# A nanobody against a DUF4258 protein

The target is a DUF4258 domain-containing protein from Actinomycetota: MTADYNFTVAGLRRVLSRDLSPAAVWQVLGSDRRVIRRADPYVLVIGISDTGDYLAVLVQPAGEDDGEDLGWDVVDARPLDEQEREAFNKITGRTP

The starting nanobody is: EVQLVESGGGLVQAGGSLRLSCVASGITISDRLLAWYRQPPGNERDWVATIRDSRTHYADSVKGRFTVSRDNAKNTLYLQMNSLEPEDTATYYCWDVLRNIWGQGTLVTVSS

Folding the sequences together gives this model.
Amino acid sequence: MTADYNFTVAGLRRVLSRDLSPAAVWQVLGSDRRVIRRADPYVLVIGISDTGDYLAVLVQPAGEDDGEDLGWDVVDARPLDEQEREAFNKITGRTP
Amino acid sequence: EVQLVESGGGLVQAGGSLRLSCVASGITISDRLLAWYRQPPGNERDWVATIRDSRTHYADSVKGRFTVSRDNAKNTLYLQMNSLEPEDTATYYCWDVLRNIWGQGTLVTVSS
Repeated sequence: MTADYNFTVAGLRRVLSRDLSPAAVWQVLGSDRRVIRRADPYVLVIGISDTGDYLAVLVQPAGEDDGEDLGWDVVDARPLDEQEREAFNKITGRTP
Repeated sequence: EVQLVESGGGLVQAGGSLRLSCVASGITISDRLLAWYRQPPGNERDWVATIRDSRTHYADSVKGRFTVSRDNAKNTLYLQMNSLEPEDTATYYCWDVLRNIWGQGTLVTVSS
């Protein structure tokens, strides 16, 4: 409810250029098991899609002129490498 | 292969200045989203500053005193810290946000 996500044009292009599915990005952003890092105004969301893809998703607040419910823009995403997946599993307690 | 290495920390008196460096190897820092974080002794890490392209953002506690910049020719991110206060005492880290790569940190101690 409080988290509302949209792709920027550039973000969608980056995701598609990496052969990532927009659905997998949405699944990561909606996942219960996520690692969150802030670098205001940006947030990095790390998680696993429903098909088991580990992704890092970069979001920023949407445009500010419209008021209080800005939502978030997806500006980039990438798959995790093997070391990153191992670290994520350790932090979140996930077993293979 | 990809590394971020901070330097320039040390002991400085309140009101003084330091410039921290974060040298990158294995990546080119241009066009990257980079950040500075700090961890005061016995406390959690706090966000300090963010740079992407020419846009910069700062935590309220450091705004006006700290300036983040980068030198693409030297592949180095900088944090210029002025008007230092004892509350700025911390280990300072640089971070490649998208790649989730952290440096080892450099200790800054501000004495009164």

The site centres on target strands bearing the hydrophobic A39, Y42, L44, A56 and L58 and the charged R37, D76 and R78. Around them lie the loop residues D40, P41 and D81 and the helical R14, R18, Q83 and E84. Numbering is sequential along each chain and follows no antibody scheme.

All structures and outcomes here are computed, and none is measured. Each round compares a variant with its parent, the best design so far. Target residues are identified as such, and all others belong to the nanobody.

## 1. W95D/L98Y

W95D/L98Y, both in CDR3, is predicted to strengthen binding. W95 lies against target R37, whereas aspartate finds no lasting partner. L98 touches target D76 and R78. As the pose shifts, Y98 rests on target L44, A56 and R78, and its backbone hydrogen bond moves from target R78 to R37. R32 also gains a salt bridge to target E84. The larger ring plausibly covers the hydrophobic strands better, though neither mutation is tested alone. This variant becomes the parent.

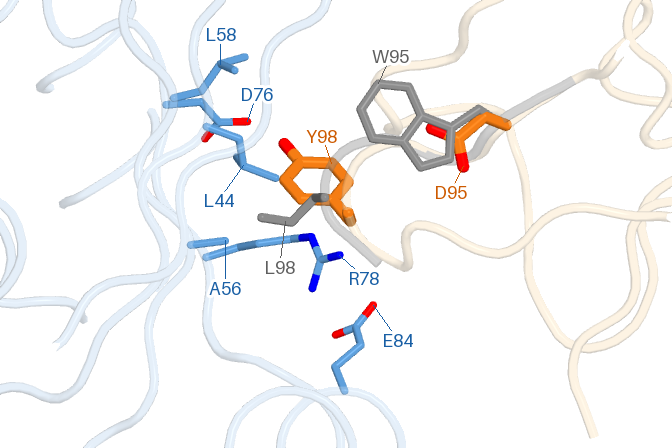
L98Y and W95D near target L44, A56 and R78, with the old binder laid onto the new pose, old side chains gray, new ones orange and target residues blue. The close-ups each come from a single predicted structure, whose polar contacts are dashed; a bond that most other predictions lack is treated as absent in the text.

## 2. L33F/N100W

L33F/N100W is predicted to weaken binding sharply. In the parent, L33 of CDR1 touches target Y42, and N100 of CDR3 touches target R37. The variant has no reliable placement, so crowding by either larger ring is only a conjecture.

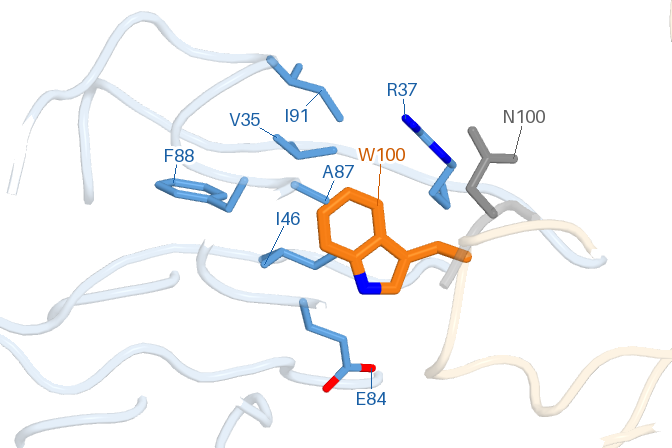
N100W with target R37, I46 and F88.

## 3. R52Y/D95W

With R52Y/D95W, the model predicts stronger binding. R52 in CDR2 lies against target Y42 and L58 but brings positive charge close to target R14. Tyrosine keeps that packing and hydrogen bonds to target R14 and D76, probably replacing repulsion with attraction. The restored W95 again meets target R37. Either may contribute, and both are carried forward.

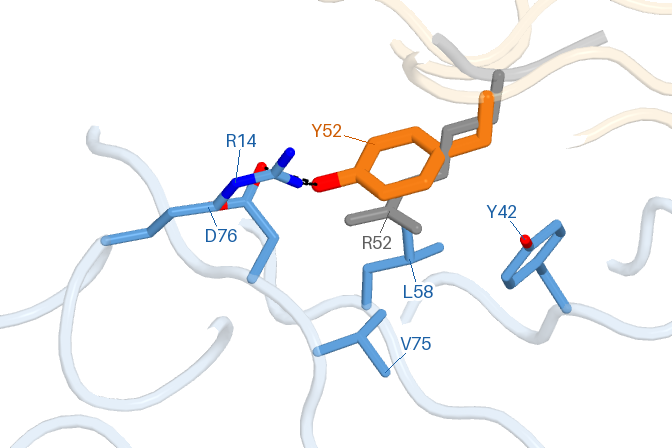
R52Y among target R14, Y42, L58 and D76.

## 4. D31E/L33I

Predicted binding falls steeply with the CDR1 pair D31E/L33I. D31 has no persistent partner, and glutamate only grazes target R78. Isoleucine trades leucine's contacts with target A39 and Y42 for target L58. Branching nearer the backbone may spoil the fit despite the identical volume.

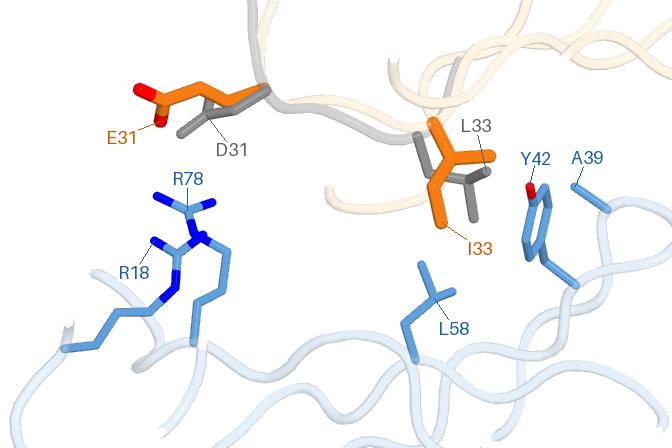
L33I and D31E with target A39, Y42, L58 and R78.

## 5. L33I/Y52P

L33I/Y52P is expected to bind far more weakly. No dependable complex emerges. Besides altering the residue against target A39 and Y42, the pair removes the ring and hydroxyl that engage target R14, Y42, L58 and D76. Proline could also distort CDR2.

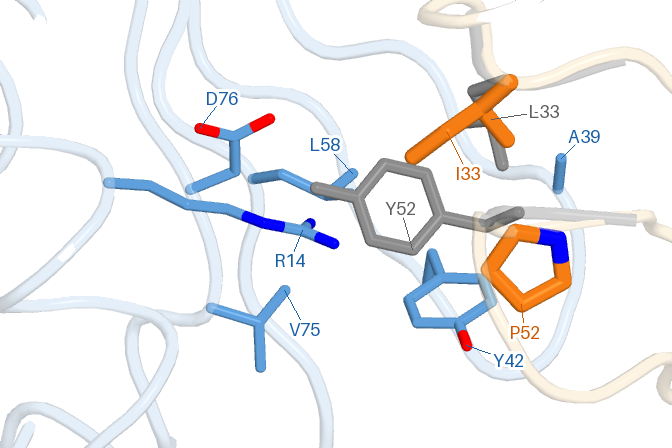
Y52P and L33I near target R14, Y42 and D76, with the variant laid onto the earlier design's pose.

## 6. L33I/T50I

A large loss of binding is predicted for L33I/T50I. T50 in CDR2 hydrogen bonds to the backbone of target D40 and, like L33, touches target Y42. Isoleucine has no hydroxyl to offer that backbone. The variant's position is uncertain, however, and L33I alone might account for the loss.

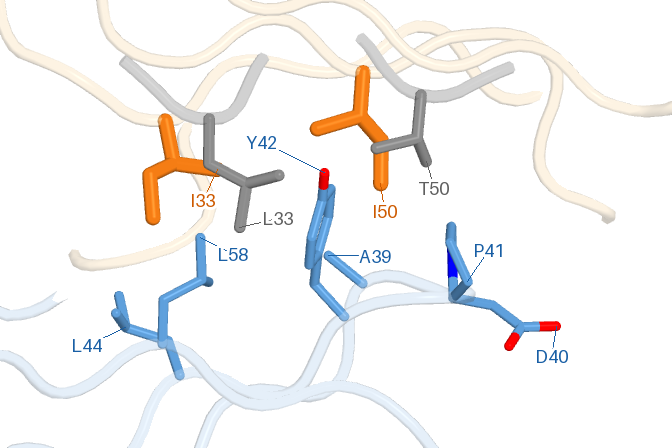
T50I and L33I beside target A39, D40 and Y42.

## 7. D53E/Y98R

D53E/Y98R leaves predicted binding about the same. In CDR2, glutamate preserves aspartate's salt bridge to target R14 but approaches the like charge of target D76. R98 keeps tyrosine's backbone bond to target R37 and contact with target L44. It adds a salt bridge to target E84 while sitting near the positive target R78. Attractions and repulsions may cancel, and the parent stays.

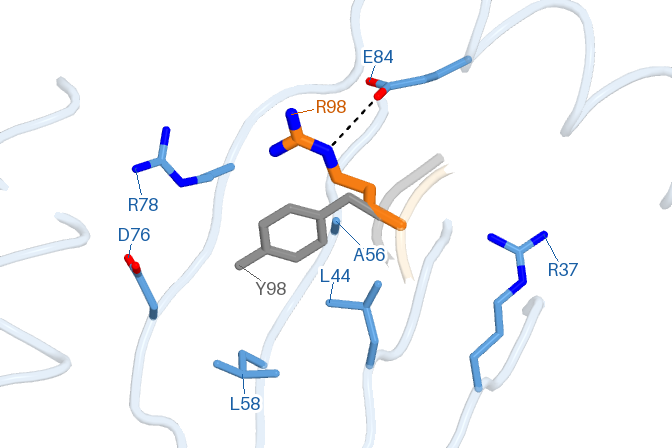
Y98R with target R37, L44, R78 and E84.

## 8. L33F/Y98N

The prediction for L33F/Y98N is much weaker binding. The model cannot place this variant with confidence. Asparagine is probably too short and polar to replace tyrosine across target L44 and R78, but phenylalanine also changes the surface offered to target A39 and Y42.

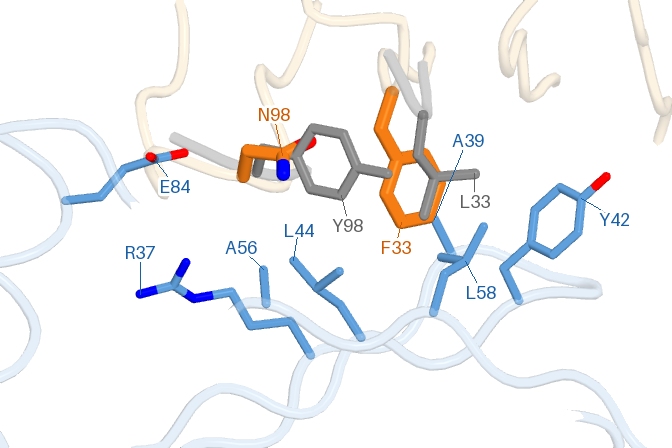
Y98N and L33F with target A39, Y42, L44 and A56.

## 9. T50F/W95N

T50F/W95N is predicted to weaken binding severely. It replaces the small polar residue at the backbone of target D40 with a bulky ring, and the ring against target R37 with a small amide. Either could be costly, and no trustworthy pose is available to distinguish them.

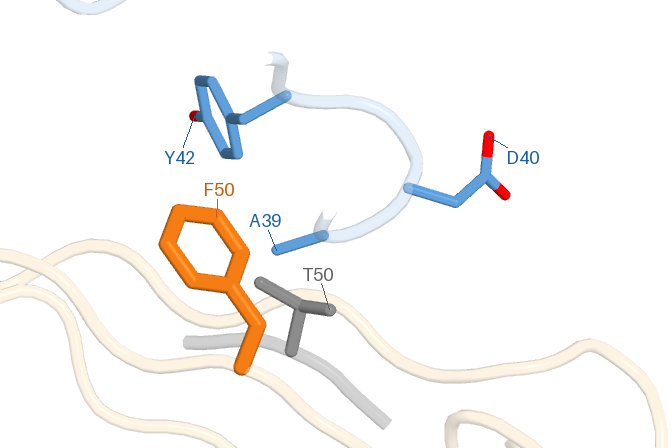
T50F beside target A39, D40 and Y42.

## 10. T50V/W95M

Computed binding is far weaker with T50V/W95M. Valine, nearly threonine's shape, still touches target Y42 but loses the hydrogen bond to target D40, which suggests that the hydroxyl matters. Methionine fails to keep tryptophan's contact with target R37, and nearby V97 loses its backbone bond and packing there too. The two mutations' effects cannot be separated.

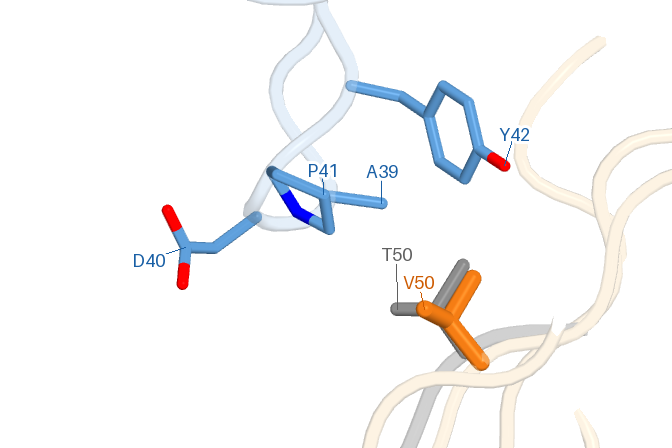
T50V with target D40, P41 and Y42.

## 11. D53Y/R99Y

D53Y/R99Y is predicted to weaken binding. Y53 hydrogen bonds to target R14 and lies against it, but the salt bridge is gone, as is Y52's bond to that arginine. In CDR3, R99 pairs with target D81 and E84 and hydrogen bonds to target Q83. Tyrosine offers a hydrogen bond to target D81 and contact with target E84. These neutral interactions apparently fail to repay what is lost.

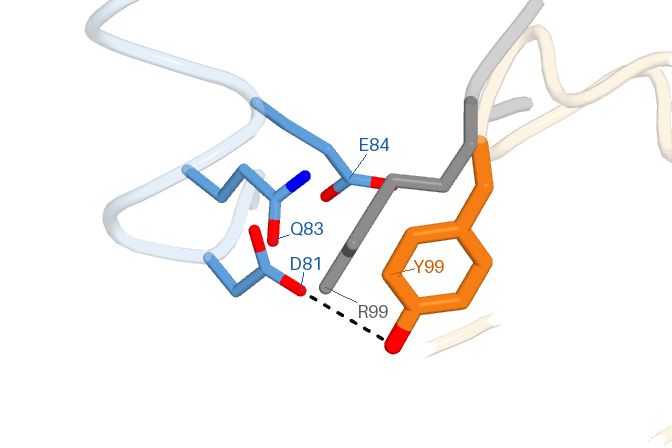
R99Y with target D81, Q83 and E84.

## 12. A35I/R99H

Weaker binding is also predicted for A35I/R99H. In CDR1, isoleucine turns alanine's glancing contact with target A39 into fuller packing. Histidine replaces arginine's salt bridges to target D81 and E84 with hydrogen bonds and leans on target Q83 and E84. These reasonable contacts do not clearly explain the decline.

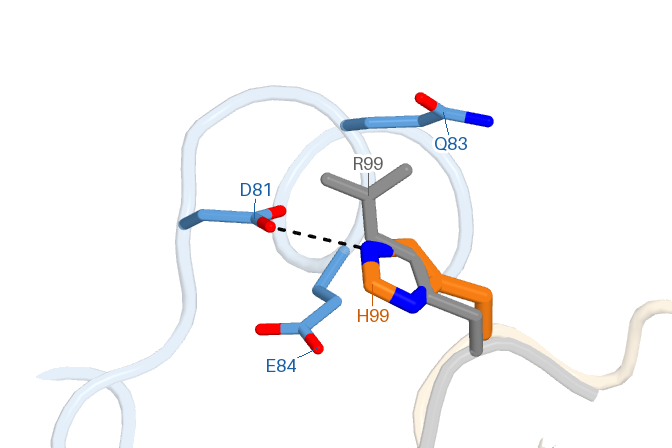
R99H with target D81, Q83 and E84.

## 13. R99L/N100D

R99L/N100D is predicted to strengthen binding. Leucine gives up the salt bridges and settles against target Q83 and E84, whose side chains offer carbon as well as polar tips. D100 retains asparagine's contact with target R37 and adds a complementary charge, although no salt bridge appears.

Elsewhere, the G26 backbone bonds to target Q83 and Y98 reaches target E84, while Y52 loses its bond to target R14. Position 99 evidently can do without a charge in this setting, but the gain belongs to the pair, which becomes the parent.

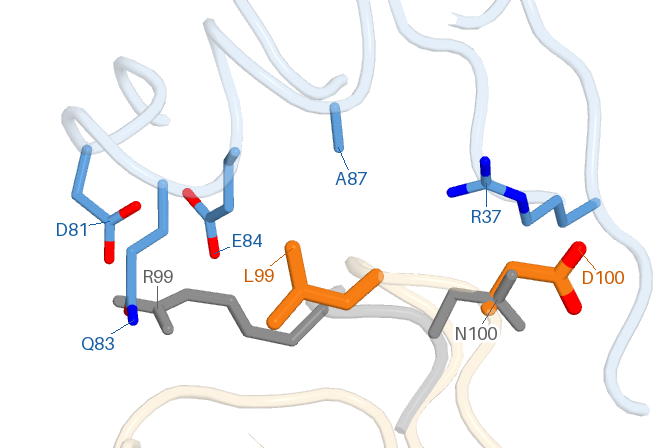
R99L and N100D with target R37, Q83 and E84.

## 14. R32L/D100H

For R32L/D100H, predicted binding drops greatly. R32 in CDR1 forms a salt bridge to target E84 despite the nearby target R78, and leucine merely brushes both. Histidine hydrogen bonds to target R37 but gives up aspartate's charge, and V97 loses its backbone bond to that residue. Removing complementary charge at both positions is a plausible cause.

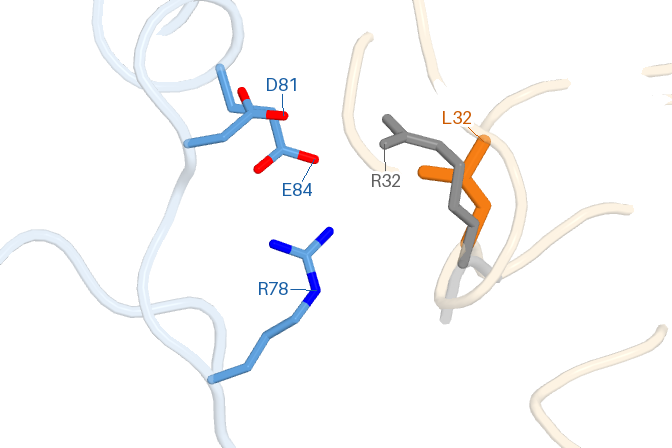
R32L with target R78, D81 and E84.

## 15. L33A/H57Y

L33A/H57Y is predicted to weaken binding markedly. H57 in CDR2 rests against target P41 and Y42 and hydrogen bonds to the latter. Tyrosine may be too long for that space, while alanine may leave a gap beside target A39 and Y42. With no convincing complex, both ideas remain untested.

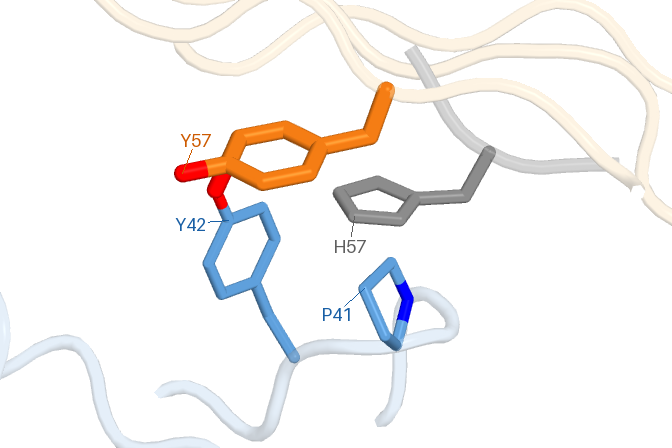
H57Y beside target P41 and Y42.

## 16. L33F/D100Q

The model predicts weaker binding for L33F/D100Q. Phenylalanine keeps leucine's contacts with target A39 and Y42 and extends to target L44 and L58. Glutamine hydrogen bonds to target R37 but lacks aspartate's charge. Meanwhile, framework W47 loses its packing against target D40, and T50 loses both its bond there and its contact with target Y42. The larger ring may win contacts by displacing its neighbours.

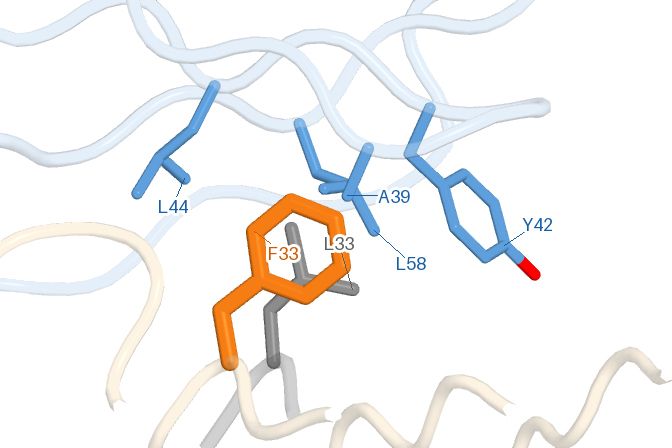
L33F among target A39, Y42, L44 and L58.

## 17. I27R/Y98R

I27R/Y98R lowers the predicted strength of binding. In CDR1, I27 only skims target Q83, whereas arginine hydrogen bonds to it and pairs with target D81. R98 forms a salt bridge to target E84 but loses tyrosine's contact with target A56 and approaches the like charge of target R78. L33 also leaves target A39. The added salt bridges may not compensate for poorer packing, though the near neutrality of round 7 cautions against blaming Y98R alone.

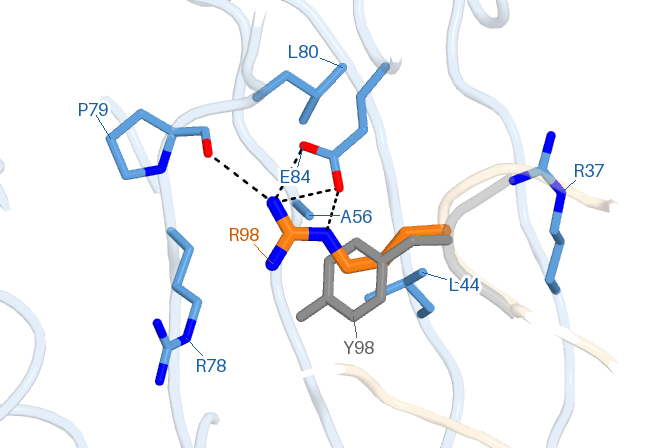
Y98R with target L44, A56, R78 and E84.

## 18. L33W/Y52I

L33W/Y52I is predicted to weaken binding by a wide margin. Tryptophan leaves leucine's place at target A39 and Y42 for target L44, L58, D76 and R78. I52 still touches target Y42 and L58 but cannot make tyrosine's hydrogen bond to target D76. D53 switches from target R14 to R18, and W95 loses target R37, suggesting a broad rearrangement.

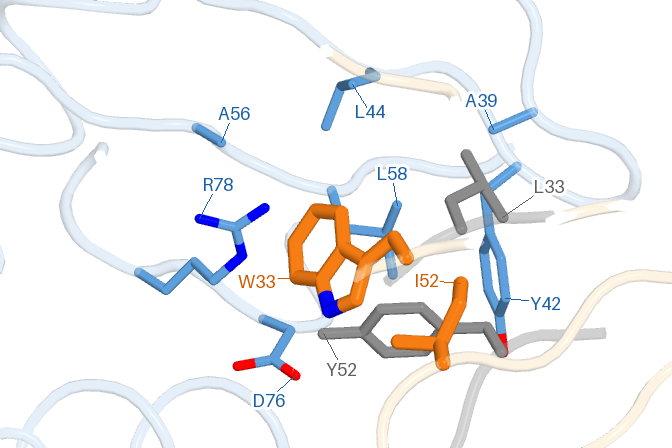
L33W and Y52I with target A39, Y42, L58 and D76.

## What the target asks of a binder

The best design is that of round 13, which differs from the start by R52Y/L98Y/R99L/N100D. It has a confidently modelled interface and is predicted to bind far more strongly than the starting nanobody.

Its sequence is: EVQLVESGGGLVQAGGSLRLSCVASGITISDRLLAWYRQPPGNERDWVATIYDSRTHYADSVKGRFTVSRDNAKNTLYLQMNSLEPEDTATYYCWDVYLDIWGQGTLVTVSS

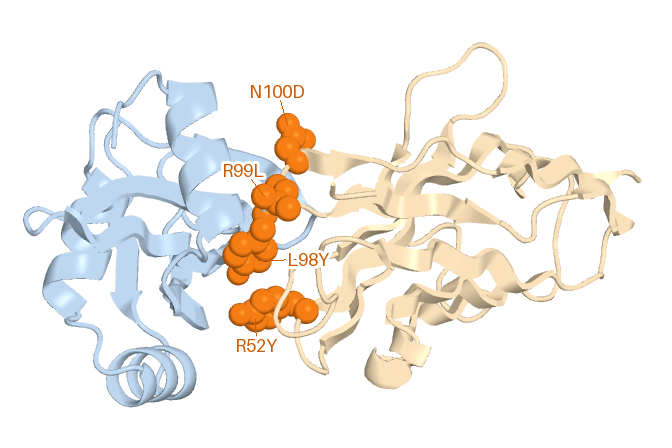
The final complex, with the target pale blue, the binder pale orange and side chains that differ from the start as orange spheres.

Because mutations come in pairs, preferences at single positions are inferences. The predictions favor tyrosine at 52, covering target Y42 and L58 while bonding to target D76, and at 98, spanning target L44, A56 and R78. Around target R37, they favor tryptophan at 95, aspartate at 100 and backbone hydrogen bonds from 97 and 98.

The region around target Y42 appears to need a precise fit, with leucine at 33, threonine's hydroxyl at 50 reaching the backbone of target D40, and W47 and H57 alongside. At the edges, the favored design has an acid at 53 for target R14, arginine at 32 for target E84, and leucine at 99 against target Q83 and E84. D31 also pairs with target R18 and R78 in the final model.

The predictions argue against replacing L33 with a smaller, larger or differently branched residue, putting a nonpolar side chain at 50, or removing the tyrosine at 52. Extra contacts and salt bridges bring no assured gain, especially when existing packing or backbone hydrogen bonds are lost with them.